Designing a minibinder against the ribosomal silencing factor RsfS

The surface this binder covers is a mixed one. Part of it is greasy and aromatic, built from strands and a helix near the end of the target chain, while acidic side chains sit along the strands and in a neighbouring loop. A second loop offers exposed backbone as well as a leucine. The target is RsfS from Verrucomicrobiae, a member of a family that binds the large ribosomal subunit and keeps the two subunits from joining. All structures and binding effects described here are computed, not measured.

Target sequence: MVANDAMELARMCARAADDAKAENVRVYDLRGMSSLTDFMVVCTGLSVPHLRAVIRELEEAVREKAGALPTYVEDTPVALWSVVDYIDVMVHIMGQETREFYGMDTLWKDAPVVEY

Starting binder, 91 residues: QVFYYDLSDEEYVEESEELLEELKELLEEAKEKVGGEKAEVIEKIEKRVEALEESIEEEKEGDNSRESLPRAFLIIAEHIKKKLKDLLDRQ

Predicted starting complex, target first:
Amino acid sequence: MVANDAMELARMCARAADDAKAENVRVYDLRGMSSLTDFMVVCTGLSVPHLRAVIRELEEAVREKAGALPTYVEDTPVALWSVVDYIDVMVHIMGQETREFYGMDTLWKDAPVVEY
Amino acid sequence: QVFYYDLSDEEYVEESEELLEELKELLEEAKEKVGGEKAEVIEKIEKRVEALEESIEEEKEGDNSRESLPRAFLIIAEHIKKKLKDLLDRQ
């Protein structure tokens, strides 16, 4: 089931980020709200090496449990902001100051939060 | 190392419009050249570009139903641009 798979994929991403000790992990359900993606996972990393560790945990866990690979992984030009993109799920790993400045959680304040 | 973007509202709109036009050109090229297994990916990216365009239009009209500034969308647009370029380079 593709639709059910996307929510579970987002939950797997969130659990992997949490297992890698990312902070303030949130899953936003954007279906019916934005065509940017079905689900957006936002979490906080503490340093460049920590962001890399979170990315590695995501890739390993999701490949192992769902057989899925990201279509693109990027360190953005903004300091401490990386994106792991599974198309229907987009994961943002951000430093705390970056997350606050760009207002990522405020952007989705009206979106349902998915428990993982 | 790049610092966060500190743009005025007018600068943000102008930068976003330029980037949106570039994205649309890359998207059309990708739709012509990237086929087969990746067609579904391209269709999803097209939906993303539509979402970004809608956000830019809302900012231009001053009708911002969200309280946050949409500056995150500029960074997301750059991500989409790099992804489109990567898909095209593999052709």
């Amino acid at each position: 089931m593709v639709a059910n798979d996307a929510m579970e994929l987002a939950r797997m991403c969130a659990r992997a980020a949490d297992d890698a000790k990312a902070e303030n992990v949130r899953v936003y359900d954007l279906r019916g709200m934005s065509s940017l993606t079905d689900f957006m996972v936002v979490c906080t990393g503490l340093s460049v090496p920590h962001l890399r560790a979170v990315i590695r945990e995501l890739e390993e866990a999701v490949r192992e449990k769902a057989g899925a690979l990201p279509t693109y992984v990027e360190d953005t030009p903004v300091a401490l902001w990386s994106v792991v993109d599974y198309i229907d799920v987009m994961v943002h790993i951000m430093g705390q100051e970056t997350r606050e400045f760009y207002g990522m959680d405020t952007l989705w304040k009206d979106a349902p939060v998915v428990e993982y | 190392q790049v610092f966060y973007y500190d743009l005025s509202d007018e600068e943000y709109v102008e930068e976003s419009e330029e980037l949106l036009e570039e994205l649309k050109e890359l998207l059309e090229e990708a739709k012509e050249k990237v086929g087969g297994e990746k067609a579904e990916v391209i269709e999803k990216i097209e939906k993303r570009v539509e979402a970004l365009e809608e956000s830019i239009e809302e900012e231009k009209e001053g009708d911002n139903s969200r309280e946050s500034l949409p500056r995150a969308f500029l960074i997301i647009a750059e991500h989409i641009k790099k992804k489109l370029k990567d898909l095209l380079d593999r052709q």

In the starting model, the binder lays two helices and its first few residues on the target. Helix 2 brings V41, K44, R48 and A51 to the target's S35, L36, D85, I87 and D88. Helix 3 runs from R71 to D86 across the target's strands, near Y72, E74 and W81, and reaches Y102 and L107. This is the first working design, the one each variant is compared with until something better replaces it.

What happens if Y4L, F73L and I75K are made together, one in the N-terminal loop and two on helix 3? The variant is predicted to be neutral, so the working design stays. Residue 4 barely meets the target's Y102 either way. F73 touches L107 and W108, and L73 keeps only L107. I75 sits among T76, V78, W81 and Y102, whereas K75 keeps W81 and forms a salt bridge with E74. That new charge pairing may offset the lost apolar contact.

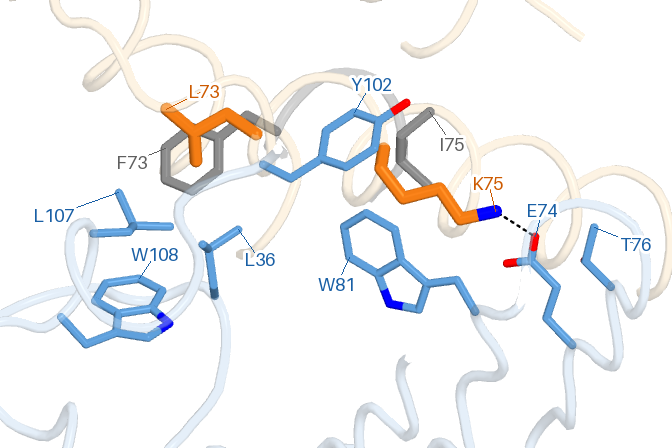
Close-up of I75K and F73L, with the old side chains in gray, the new ones in orange and the target's L36, E74, T76, W81, Y102, L107 and W108 in blue. The close-ups each come from a single predicted structure, whose polar contacts are dashed; the text follows the consensus of the predictions, so the two can differ.

Does the N-terminal loop care about V2R? This substitution is also predicted to be neutral, and it is not kept. V2 pairs with the target's P77 backbone to backbone; R2 only grazes P77. Two helix 3 contacts, K82 with Y72 and K83 with T71, also drop out of the model. The contacts alone would suggest a loss, so they don't explain the even result.

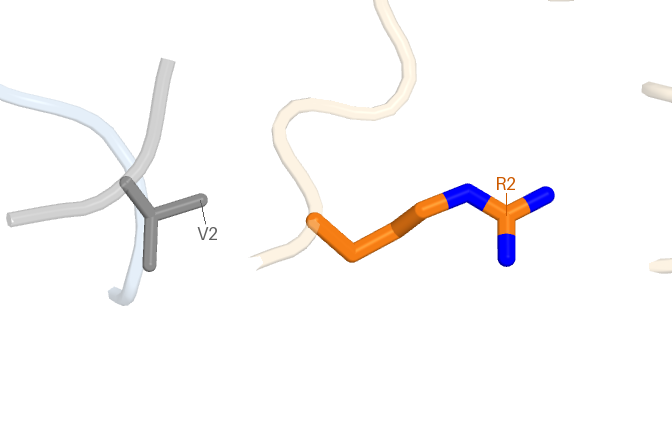
Close-up of V2R, with the old binder laid onto the new pose.

Can helix 2 take K44A/K47N while helix 3 takes I76V? The variant is predicted to be strongly deleterious and is dropped. In the working design, K44 packs against the target's I87 and pairs with D88, K47 makes a backbone H-bond to S35, and I76 touches L36 and H92. The model finds no reliable placement for the variant, so its new contacts can't be read. Losing the positive charge opposite D88 may contribute, but the three changes can't be separated.

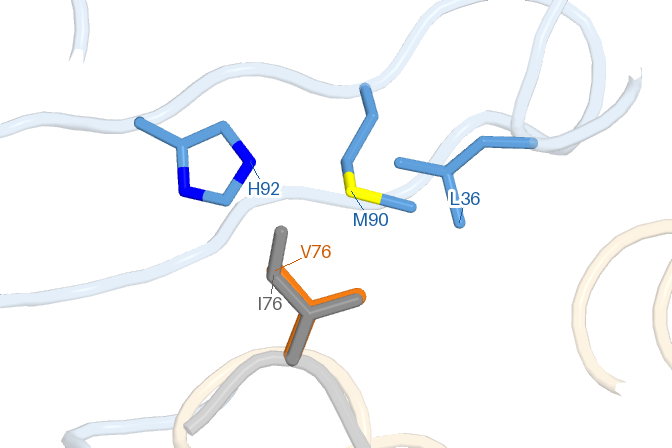
Close-up of I76V, with the variant laid onto the earlier design's pose and the target's L36, M90 and H92 drawn.

What about a single change on helix 2, A51K? It is expected to hurt binding badly, and the working design stands. A51 is a small residue resting against the target's S35 and L36. With K51 the model again settles on no dependable pose. A likely reason is size and charge: a long, charged lysine replaces a small apolar side chain at a close contact.

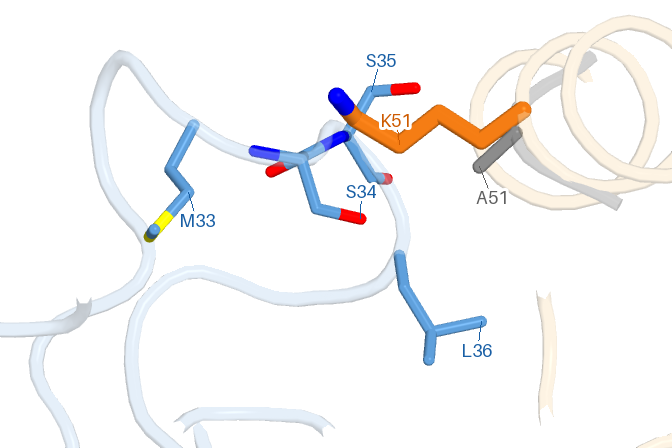
Close-up of A51K, with the variant laid onto the earlier design's pose and the target's M33, S34, S35 and L36 drawn.

Does E67M matter, in the loop just before helix 3? It is predicted to be neutral and is not adopted. Neither E67 nor M67 holds a steady contact with the target. The pose does shift: I75 loses T76 and V78, and I76 loses H92, while P70 gains L107 and A72 gains M104 and a backbone pairing with Y102. These gains and losses may roughly cancel.

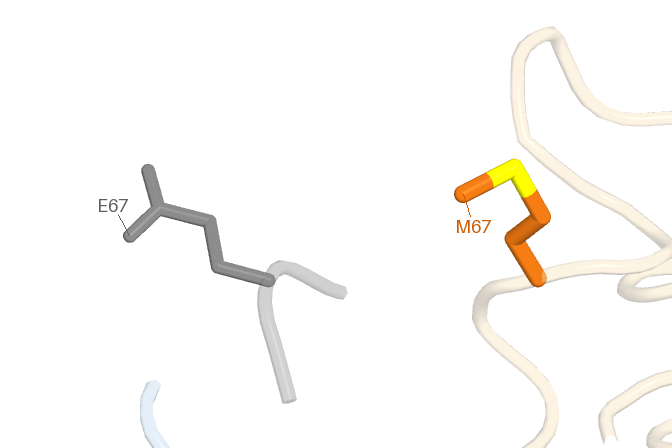
Close-up of E67M, with the old binder laid onto the new pose.

On helix 3, what does K83L do? It is predicted to improve binding, and L83 is carried forward in a new working design. K83 bonds to the target's T71, pairs with D85 and lies against Y72; L83 keeps only Y72. On paper that is a loss of polar contacts, but an apolar side chain may suit the aromatic Y72 better. The pose also shifts, bringing R71 onto F101, so the benefit may not be entirely local.

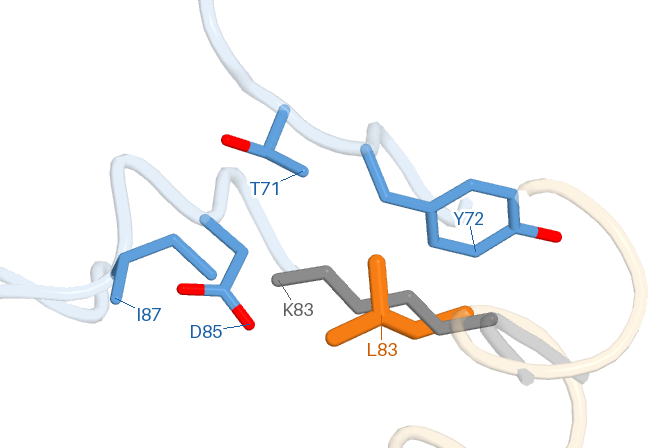
Close-up of K83L, with the target's T71, Y72, D85 and I87 drawn.

Can R48Q on helix 2 be combined with R71A/A72V at the start of helix 3? The combination is predicted to be neutral, and the working design is unchanged. R48 bonds to the backbone of the target's L36 and I87, packs on L36 and M90, and pairs with D85. Q48 keeps L36, including the backbone bond, but loses the rest. A71 gives up F101 and keeps Y102, while V72 gains firm contact with W81 and M104. The added apolar contact may balance what the other positions lose.

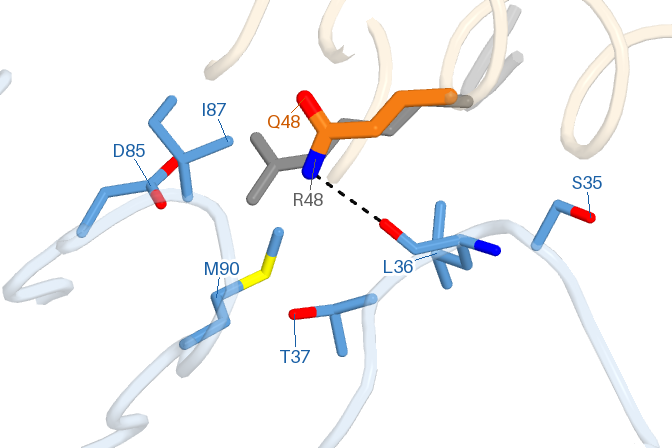
Close-up of R48Q, with the target's S35, L36, T37, D85, I87 and M90 drawn.

How does the design respond to Q1H/R48L/D86I, spread over the N-terminal loop and both helices? The variant is predicted to be strongly deleterious and is set aside. Its binder sits differently on the target. Q1 moves from T76 to Y72 as H1, and D86 leaves Y72 to become I86, packed among L36, T37, M90 and W108. L48 barely meets Y102 and has none of arginine's polar contacts. That loss may matter, though the changes came together.

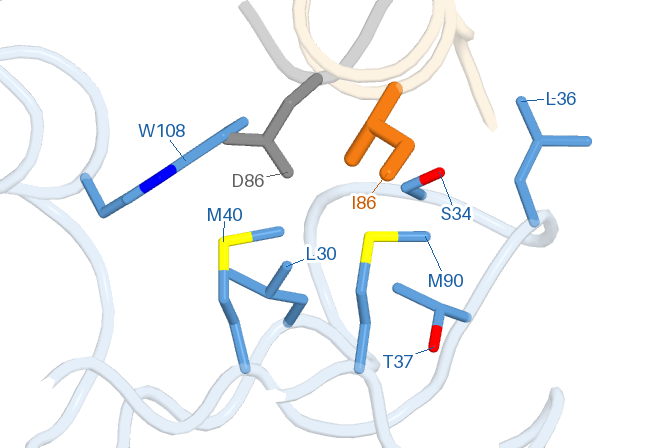
Close-up of D86I, with the old binder laid onto the new pose and the target's L30, S34, L36, T37, M40, M90 and W108 drawn.

And F3L/R48Y/H79R? This variant, too, is expected to hurt binding badly, and it is not kept. F3 rests on the target's A79, and L3 finds no steady contact. Y48 turns to Y102, away from D85. H79, which bonds to E74 and D85 and packs on Y72 and V83, becomes R79 beside L107 and W108. The whole pose differs, so no single substitution can be blamed.

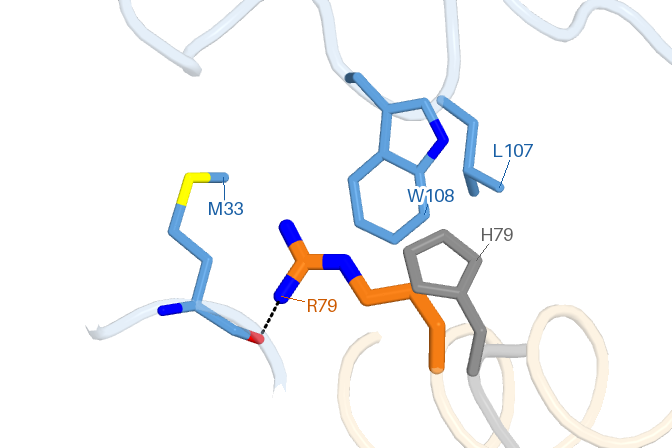
Close-up of H79R, with the old binder laid onto the new pose and the target's M33, L107 and W108 drawn.

Do three helix 2 changes, K44R/R48L/L52Q, fare differently? They are predicted to impair binding severely, and the working design holds. R44 leaves I87 and D88 and only grazes E100, G103 and T106. L48 packs on Y102, and Q52 loses the L36 contact that L52 makes. The binder has again moved, perhaps because leucine cannot replace the charge of R48, though the other two changes cloud the picture.

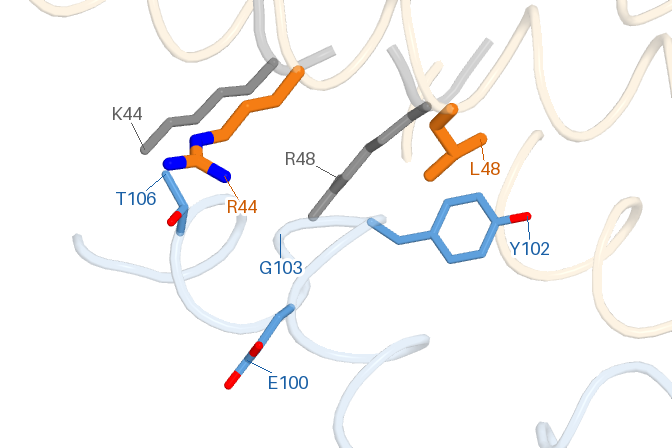
Close-up of R48L and K44R, with the old binder laid onto the new pose and the target's E100, Y102, G103 and T106 drawn.

What if V2R returns with S68K, in the loop before helix 3, and A72V? The variant is predicted to be beneficial, and all three substitutions join L83 in the working design. Positions 2 and 68 have no steady target contact before or after. A72 barely touches Y102, M104 and L107, while V72 packs on all three. The larger apolar side chain is the likeliest source of the gain, but nothing here isolates it.

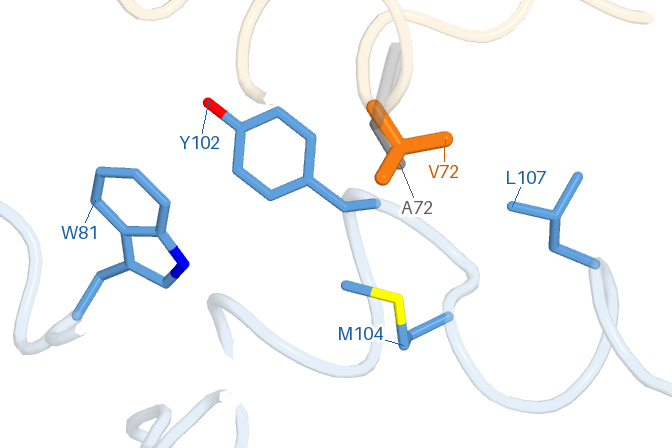
Close-up of A72V, with the target's W81, Y102, M104 and L107 drawn.

Would Q1F/Y5D in the N-terminal loop, with I76V on helix 3, help further? The variant is predicted to impair binding, and the working design stays. F1 keeps T76 and adds W81, and D5 stays on F101 as Y5 does. V76 only brushes L36, M90 and H92, where I76 packs on L36. Aspartate also puts a charge against an aromatic ring, which may cost something, but the trio can't be untangled.

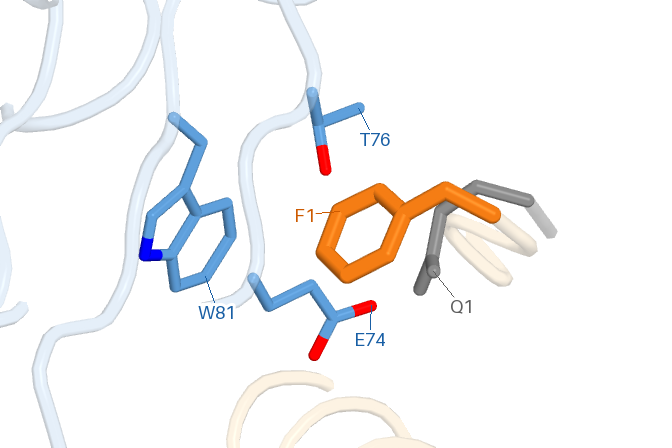
Close-up of Q1F, with the target's E74, T76 and W81 drawn.

Can the design absorb F3H in the N-terminal loop, L52F on helix 2 and L87R near the end of helix 3? It is expected to bind less well, so nothing changes. F3 packs on T76 and A79 and makes a backbone H-bond to Y102; H3 has no steady contact. F52 loses the L36 contact of L52. R87 does gain T71, and K47 and I76 pick up S35 and H92. The lost apolar contacts may outweigh these gains.

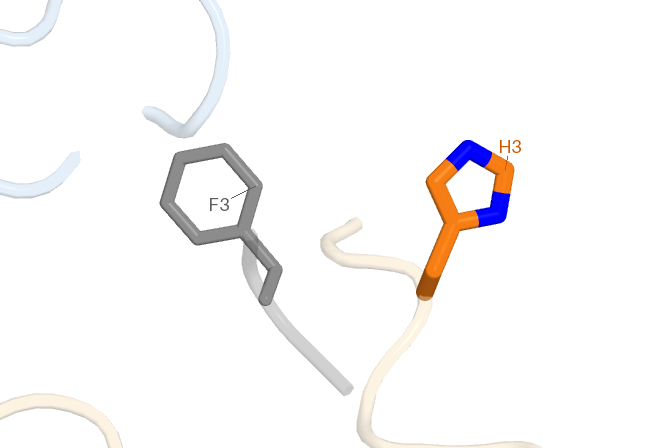
Close-up of F3H, with the old binder laid onto the new pose.

What does R48M do by itself? It is predicted to be strongly deleterious, and R48 remains. M48 packs on Y102 in a different pose, giving up the backbone bonds to L36 and I87 and the salt bridge with D85. With no other change involved, the loss belongs to this substitution, probably because methionine has neither the charge nor the polarity of arginine.

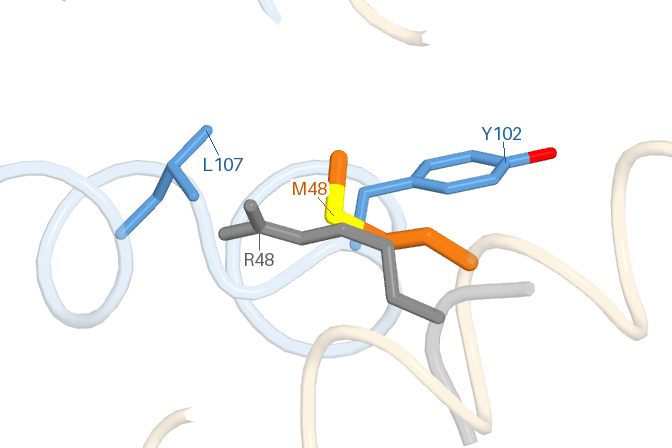
Close-up of R48M, with the old binder laid onto the new pose and the target's Y102 and L107 drawn.

How do Y5W, K44R and I75A behave together? The variant is predicted to be deleterious and is not adopted. W5 stays on F101. R44 keeps I87 and D88 and adds a salt bridge with D38. A75 holds W81 but loses Y102, and F3 loses T76 and its backbone bond to Y102. The smaller side chain at 75 may be part of the cost, though this is not isolated.

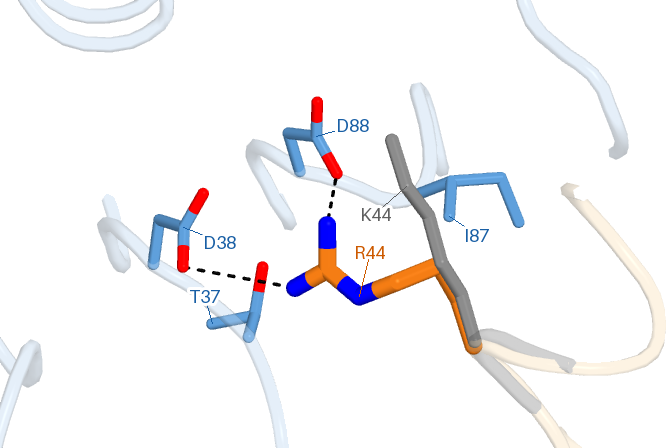
Close-up of K44R, with the target's T37, D38, I87 and D88 drawn.

Is lysine special at position 82 of helix 3, or does K82R serve as well? The substitution is predicted to be neutral, and K82 stays. Both side chains pack on Y72 and E74 and pair with E74. The matching positive charge probably explains the even result.

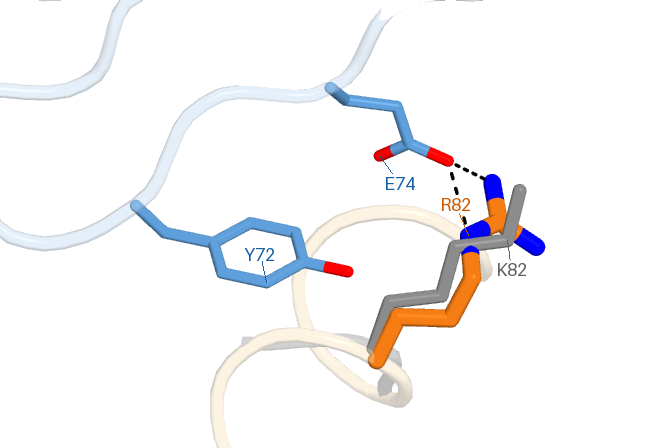
Close-up of K82R, with the target's Y72 and E74 drawn.

The best design overall is therefore the starting binder with V2R/S68K/A72V/K83L, which is predicted to bind far better than the start.

Final binder: QRFYYDLSDEEYVEESEELLEELKELLEEAKEKVGGEKAEVIEKIEKRVEALEESIEEEKEGDNSREKLPRVFLIIAEHIKKLLKDLLDRQ

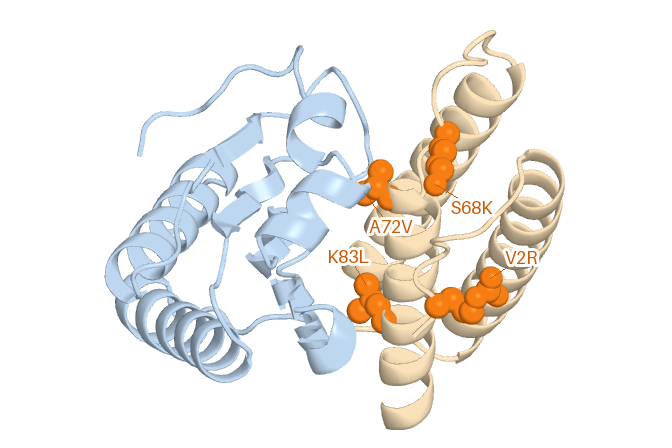
The whole final complex, with the target in pale blue, the binder in pale orange and the side chains that differ from the start as orange spheres.

What does this target want from a binder? On helix 2, the predictions most clearly favor a small residue at 51, beside S35 and L36, and arginine at 48, near D85 and the backbone of L36 and I87. Methionine fails there alone, and leucine and tyrosine appear only in poor combinations; glutamine, still polar, is tolerated in one neutral set. A positive charge at 44 suits D88, though lysine and arginine were never compared alone.

On helix 3, the predictions favor leucine at 83 against Y72, and either lysine or arginine at 82 to pair with E74. Valine at 72 looks promising beside Y102, M104 and L107, with its share of the credit unproven. Isoleucine at 76 and H79 are sensible to keep, since changes there appear only in losing combinations. F3 in the N-terminal loop deserves the same caution. What to avoid most is a bulky charge at 51 or an apolar side chain at 48.